Researcher: How does the starting design, a 92-residue minibinder, sit on its target, a DUF4926 domain-containing protein from Cyanophyceae?

The target sequence is MIEPELFDVIELLRDLPDYQLKAGQQGAIVECYENGKFEVEFSDSDGETLALCPLSSEQFIVVWKAKTKQWLSLAEKVASVVFHLSDEHRREVLDFARFLYQR

The starting binder is NRALRRFLRRAEGLYNRYIVQLNAAETEEEAQEIFNRFVDDLFEAHRRMAAENARNDEEQVSARAQARRAVPKHLYMFMNRLPEVIERIRRQ

Here is the predicted structure of the unmutated complex.
């Protein structure tokens, strides 16, 4: 599991209609609270703020780590999503992965 | 806040200097190294601002929050440019 930290870039897993944000949009962590919540700033391509919203770790995945200056690989991103799934859904992911592997 | 203004000027100066170097990079290795150095210098400037402004009064808390938001602004602008430079290099 990838621990979210200050200045990490994250990607939303679900739409946030109250903030007019869509799943897949990227933001940056600008504050880490002691209650396990994170303040995330979403910006347009010009750097103008679209939204500043508190999120919990299950609402996003980390896609770029400030500490290492590295993008997460596709495999690491898949693992991050799977971490938030139920055992039932994890089993479905495994079944599909086995299908792809035999292709 | 004086520490905040110094940081904001420093961050903009770092971006302006490093983006010139990035645009002139001739190898992917060089471009990546320039990006890494920019990030290191930006994070160091932020650490200095935060340390100078560490008290919990309202002004200093507000200044630290503003500084934290300025980091991704400059970071994103640089991150968005890096793939364009790499693509240019690959087409040479």

Modeller: The structures and binding outcomes here are all model predictions, and experiments might show otherwise. The binder lays its second and third helices across the target's strands and neighbouring loops. From helix 2, F35 rests against target W64, while N36, V39 and D40 gather around target K69, with D40 forming a salt bridge. Binder F43 and H46 meet target F7, and F43 also reaches A66.

From helix 3, R68 and R69 form salt bridges with target E31 and E41, respectively. Binder V71, P72, L75, Y76 and M79 cover a largely nonpolar stretch that includes target F7, V9, A28, V30, W64 and W71.

Researcher: What does Y76L do in the first trial?

Modeller: It makes the design far more likely to bind, by the model. The tyrosine on helix 3 lies against target V9 and S43, whereas leucine keeps V9 and settles onto G27 and A28. Those small strand residues offer a shallow nonpolar surface, which probably suits a compact aliphatic side chain better than a long ring with a hydroxyl. Binder V39 and F43 also gain contact with target W64, although R68 and P72 lose some packing. This design becomes the template, the best so far, on which further changes are made.

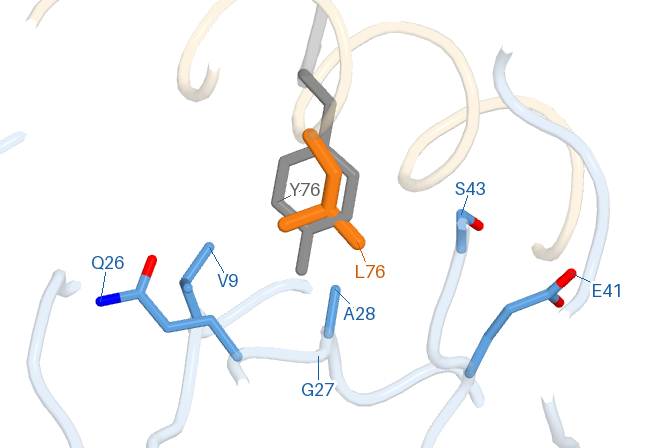
Y76L beside target V9, G27, A28 and S43, with the old side chain gray, the new one orange and target residues blue. Here and below, any dashes link polar atoms that lie close in one sampled model; some don't hold up in repeat predictions, and the text doesn't count them.

Researcher: What about F35L, on helix 2?

Modeller: The predicted chance of binding stays about the same. In the template, phenylalanine touches target W64 and W71, and the smaller leucine reaches only W71. An aromatic ring here seems dispensable, perhaps because other binder residues already cover W64. The template keeps F35.

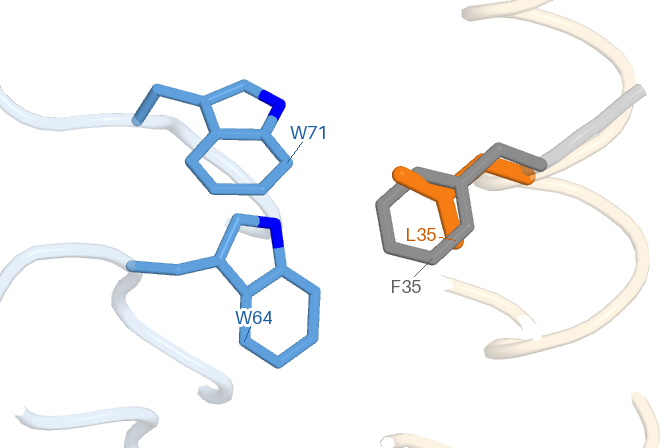
F35L with target W64 and W71.

Researcher: How does R68G fare on helix 3?

Modeller: By the model, binding becomes far less likely. Arginine lies along target L6 and F7, donates a hydrogen bond to the backbone of V30 and pairs with the negative charge of E31. Glycine only grazes F7 and V30, and the neighbouring binder R69 loses its hydrogen bond to target T49. The missing interactions are a likely cause, and glycine may also loosen the helix. R68 stays.

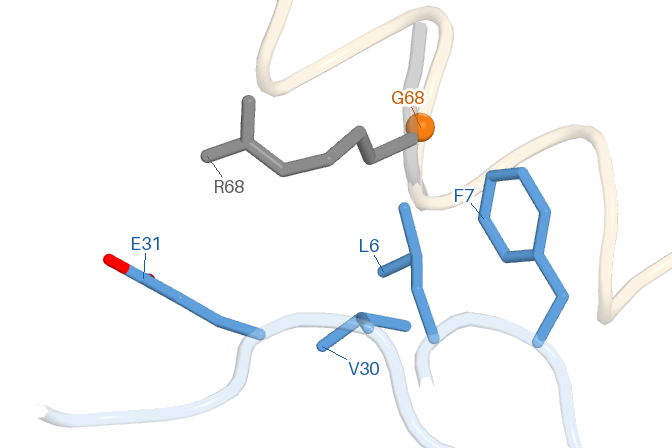
R68G with target L6, F7, V30 and E31.

Researcher: And methionine at position 35, F35M?

Modeller: The model finds it about as likely to bind as the template. The flexible methionine reaches both target W64 and W71, as phenylalanine does. Taken with the leucine result, this suggests that the position accepts several hydrophobic shapes. The change is not carried forward.

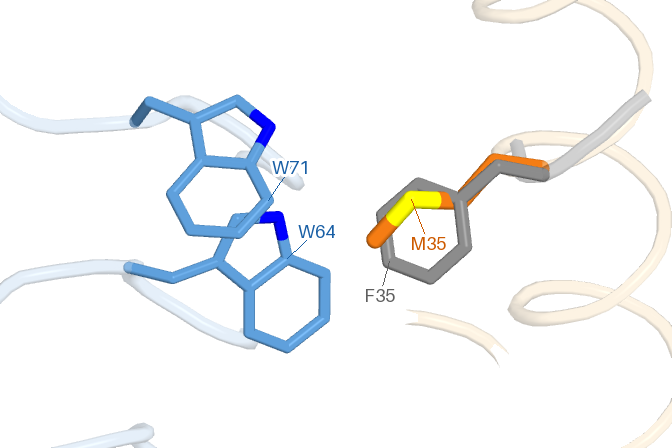
F35M beside target W64 and W71.

Researcher: What comes of adding a hydroxyl on helix 2, with F43Y?

Modeller: That variant is much less likely to bind, according to the model. Phenylalanine sits among target F7, W64 and A66. Tyrosine keeps F7 and A66 but loses W64, and binder D40 fits less closely against target K69. These are modest shifts for so large an effect. One plausible reading is that this nonpolar site has neither room nor a good hydrogen-bond partner for the hydroxyl. The template retains F43.

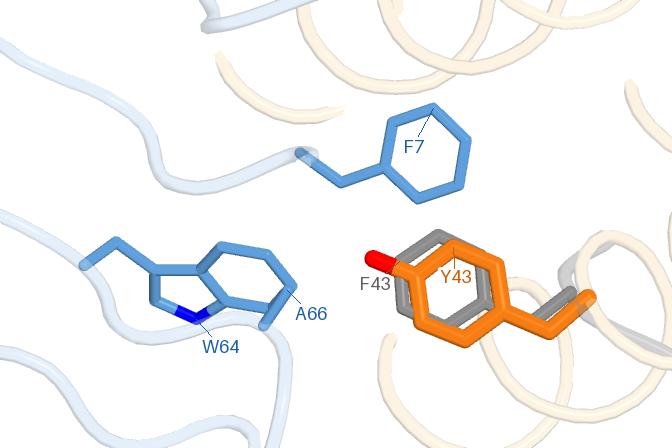
F43Y with target F7, W64 and A66.

Researcher: How does L75I compare?

Modeller: Its modelled likelihood of binding falls sharply. Leucine extends from helix 3 to target V9 and W64, while isoleucine merely brushes those residues and F7. Contacts along helix 2 rearrange too: binder N36 gains hydrogen bonds to target W64 and the K69 backbone, but binder F43 leaves W64 and H46 leaves F7. The isomers are similarly hydrophobic, so shape probably matters, with isoleucine branching closer to the backbone and filling the space differently. L75 remains.

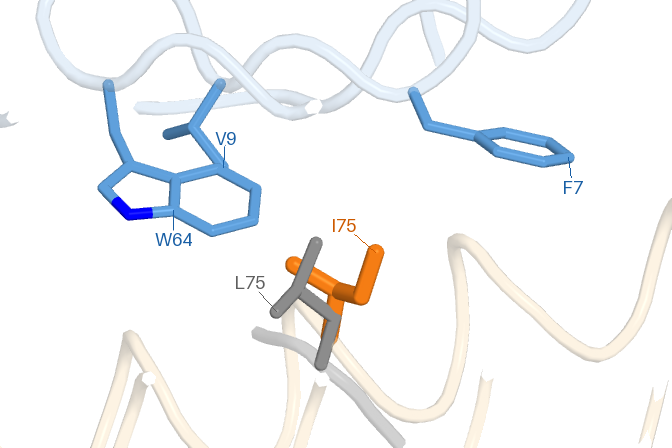
L75I with target F7, V9 and W64.

Researcher: What happens when R68H and L82Y come together on helix 3?

Modeller: Together they leave the design far less likely to bind, by the model. Histidine keeps the contacts with target L6 and F7 and the hydrogen bond to the V30 backbone, but loses the salt bridge to E31. At binder position 82, tyrosine touches target W71 just as leucine does. Histidine is shorter than arginine and mostly uncharged, so the lost charge pair is a reasonable suspect, as with R68G, though this trial cannot separate the changes. Neither is kept.

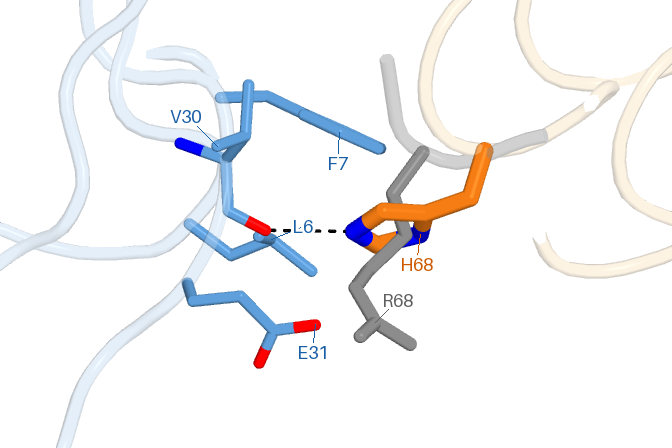
R68H beside target L6, F7, V30 and E31.

Researcher: What does the model make of H46W on helix 2?

Modeller: It predicts that the design is less likely to bind. Histidine touches target F7, and tryptophan keeps that contact while adding L6, so the contacts do not explain the decline. The larger ring may be awkward to accommodate beside this part of the target. H46 stays in the template.

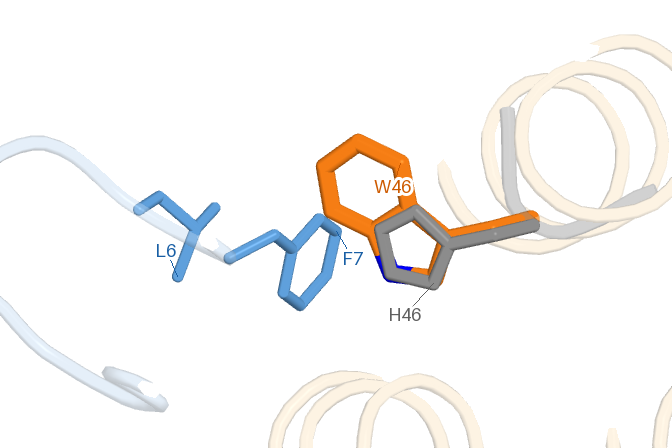
H46W with target L6 and F7.

Researcher: And F35L combined with K73I?

Modeller: This pair is more likely to bind, by the model. Leucine 35 again touches only target W71. On helix 3, lysine 73 meets target G47, whereas isoleucine lies against both G47 and E41, and binder P72 and L76 now reach E41 as well. Since F35L alone makes little difference on the same template, K73I probably supplies the gain, perhaps by fitting against the nonpolar stem of the glutamate. Binder R68 loses its packing and backbone hydrogen bond but holds its salt bridge to target E31. Both changes enter the template.

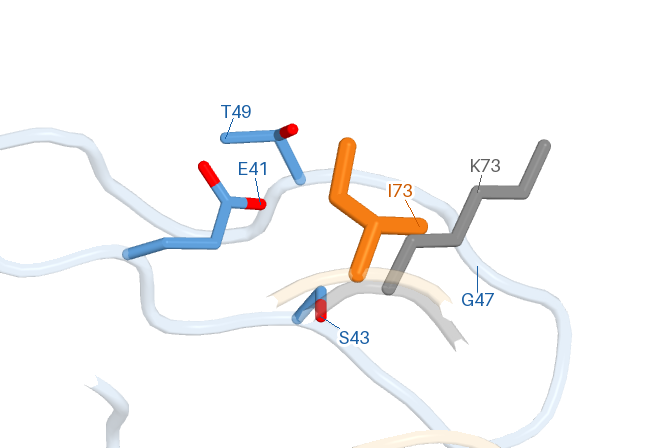
K73I with target E41, S43, G47 and T49.

Researcher: What does R68W do on this template?

Modeller: Binding is predicted to be far less likely. Tryptophan leans on target F7 but gives up the salt bridge to E31, while binder H46 and P72 lose contacts of their own. Glycine, histidine and tryptophan differ widely in size, yet every design carrying one at position 68 lacks that bridge and fares much worse. I infer that the site needs a positive charge with enough reach. Arginine is retained.

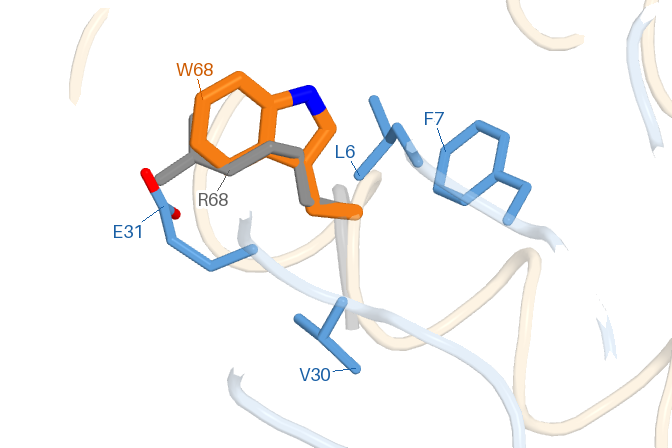
R68W with target L6, F7, V30 and E31.

Researcher: How does the trial with F43L and M77K turn out?

Modeller: The design comes out less likely to bind in the model. On helix 2, leucine 43 keeps target F7 but no longer reaches A66. On helix 3, methionine 77 lies along target loop residues D46 and G47, while lysine touches only D46, without forming a salt bridge despite the opposite charges. Either loss of coverage could contribute, and neither change is carried forward.

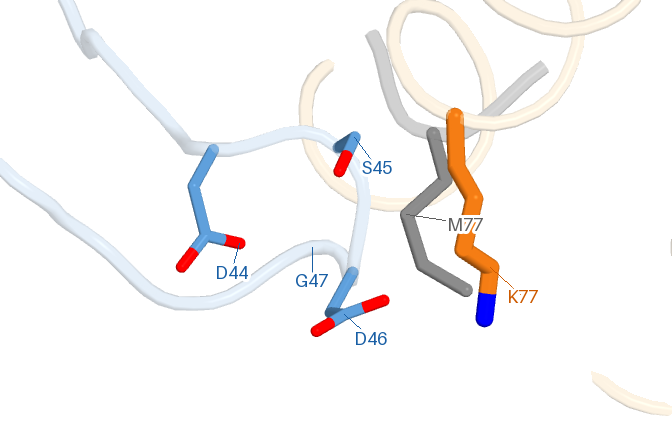
M77K beside target D44, S45, D46 and G47.

Researcher: What about R69F with I73S, both on helix 3?

Modeller: By the model, they make binding less likely. Arginine 69 has a salt bridge to target E41, a hydrogen bond to T49 and contact with L52. Phenylalanine rests on V30 and L52 but cannot supply those polar bonds. Serine 73 trades isoleucine's packing against target E41 and G47 for a hydrogen bond to E41. The new interactions apparently do not repay the lost ones, though each change's share is unknown. The template keeps R69 and I73.

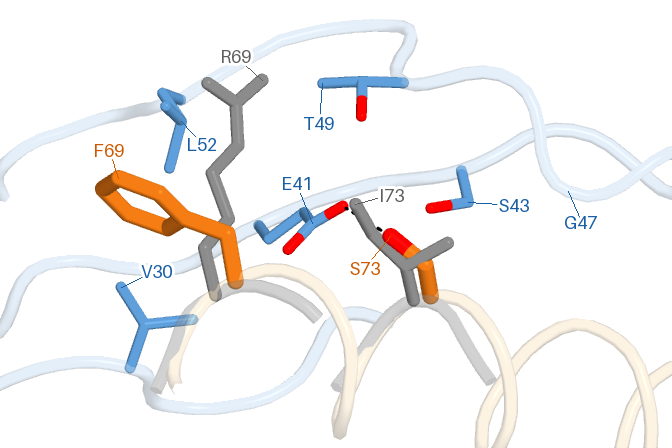
R69F and I73S with target V30, E41, G47, T49 and L52.

Researcher: What is the effect of P72A?

Modeller: The alanine version is more likely to bind, the model predicts. Proline touches target F7, A28, V30 and E41, and alanine keeps only E41. However, binder R68 regains its contacts with target L6 and F7 and its hydrogen bond to the V30 backbone. Proline lacks the amide hydrogen needed for regular helical bonding, so alanine may let helix 3 take a shape that positions its neighbours better. P72A joins the template.

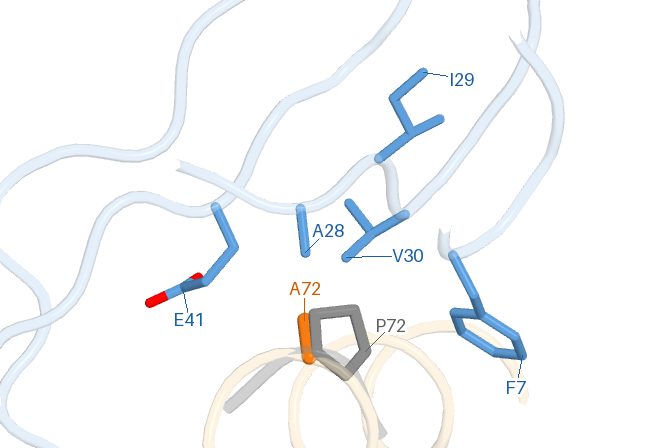
P72A with target F7, A28, V30 and E41.

Researcher: And E84Q, farther along helix 3?

Modeller: The design is about as likely to bind as before, by the model. Neither glutamate nor glutamine makes a lasting contact with the target, which probably explains why removing the charge matters little. E84 stays.

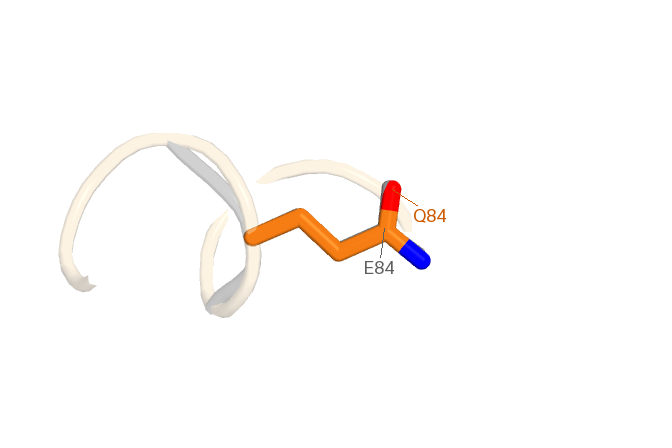
E84Q on the binder, with no target residue near enough to be drawn.

Researcher: How does M79W fare on the same helix?

Modeller: It leaves the predicted likelihood of binding essentially unchanged. Both side chains contact target V9, W64 and W71. Tryptophan adds a hydrogen bond to target Q26, and binder N80 gains one to the backbone of target S43. Meanwhile, binder L35, F43 and L75 lose contact with W71, W64 and V9, respectively. The bulky ring may gain its interactions at its neighbours' expense. The template keeps M79.

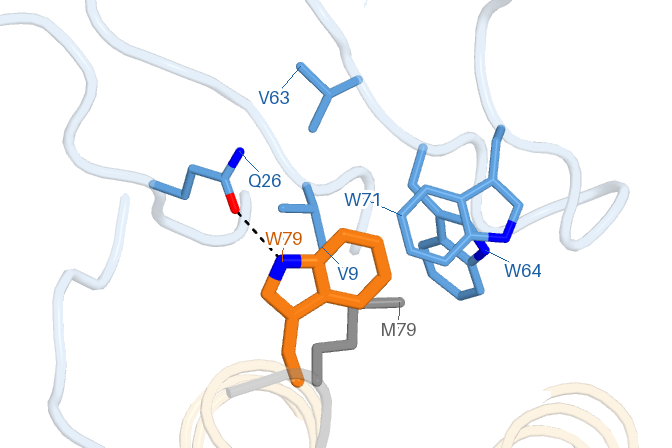
M79W with target V9, Q26, W64 and W71.

Researcher: What do Q32M and L35I do together on helix 2?

Modeller: Binding is neither clearly more nor less likely in the model. Glutamine 32 forms a hydrogen bond with target W71, which methionine only skims. Leucine 35 also touches W71, while isoleucine has no persistent target contact, and binder M79 loses target V9. Tolerance of these losses suggests that this end of helix 2 contributes little. Neither change is adopted.

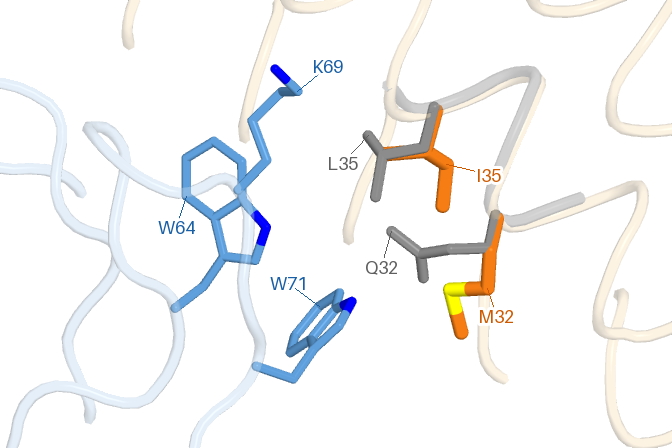
Q32M and L35I with target W64, K69 and W71.

Researcher: Which design is best overall?

Modeller: It is the template carrying F35L, P72A, K73I and Y76L. By the model, it is far more likely to bind than the starting design, and its interface is predicted with confidence.

Its sequence is NRALRRFLRRAEGLYNRYIVQLNAAETEEEAQEILNRFVDDLFEAHRRMAAENARNDEEQVSARAQARRAVAIHLLMFMNRLPEVIERIRRQ

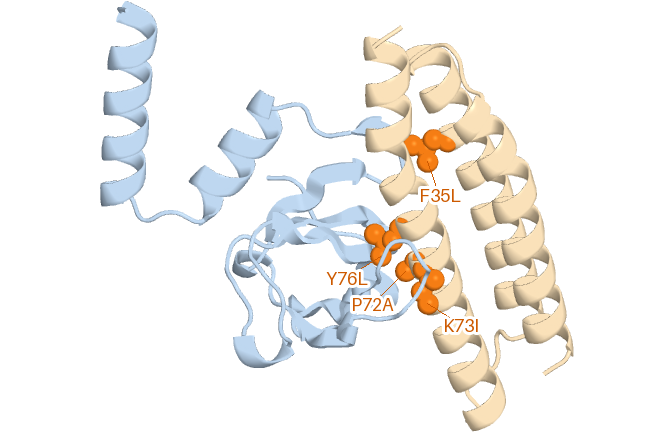
The whole final complex, with the target pale blue, the binder pale orange and the side chains that differ from the start as orange spheres.

Researcher: What does this target want from a binder?

Modeller: The predictions favor closely fitted hydrophobic side chains over target F7, V9 and W64, flanked by positive charges. On the binder, that means phenylalanine at 43, leucine at 75 and arginine at 68 to reach target E31. Arginine at 69, facing target E41, also looks useful, although the evidence comes from a paired change. Helix 3 does best with leucine at 76 against target G27 and A28, helix-friendly alanine at 72, and probably isoleucine at 73. Binder positions 35 and 84, and seemingly 32, are tolerant, while 79 accepts methionine or tryptophan.

The predictions argue against removing the charge at binder position 68, adding a hydroxyl at 43, branching near the backbone at 75, proline at 72, tryptophan at 46 and tyrosine at 76. Throughout, they appear to reward shape and well-placed charge more than added bulk or extra contacts.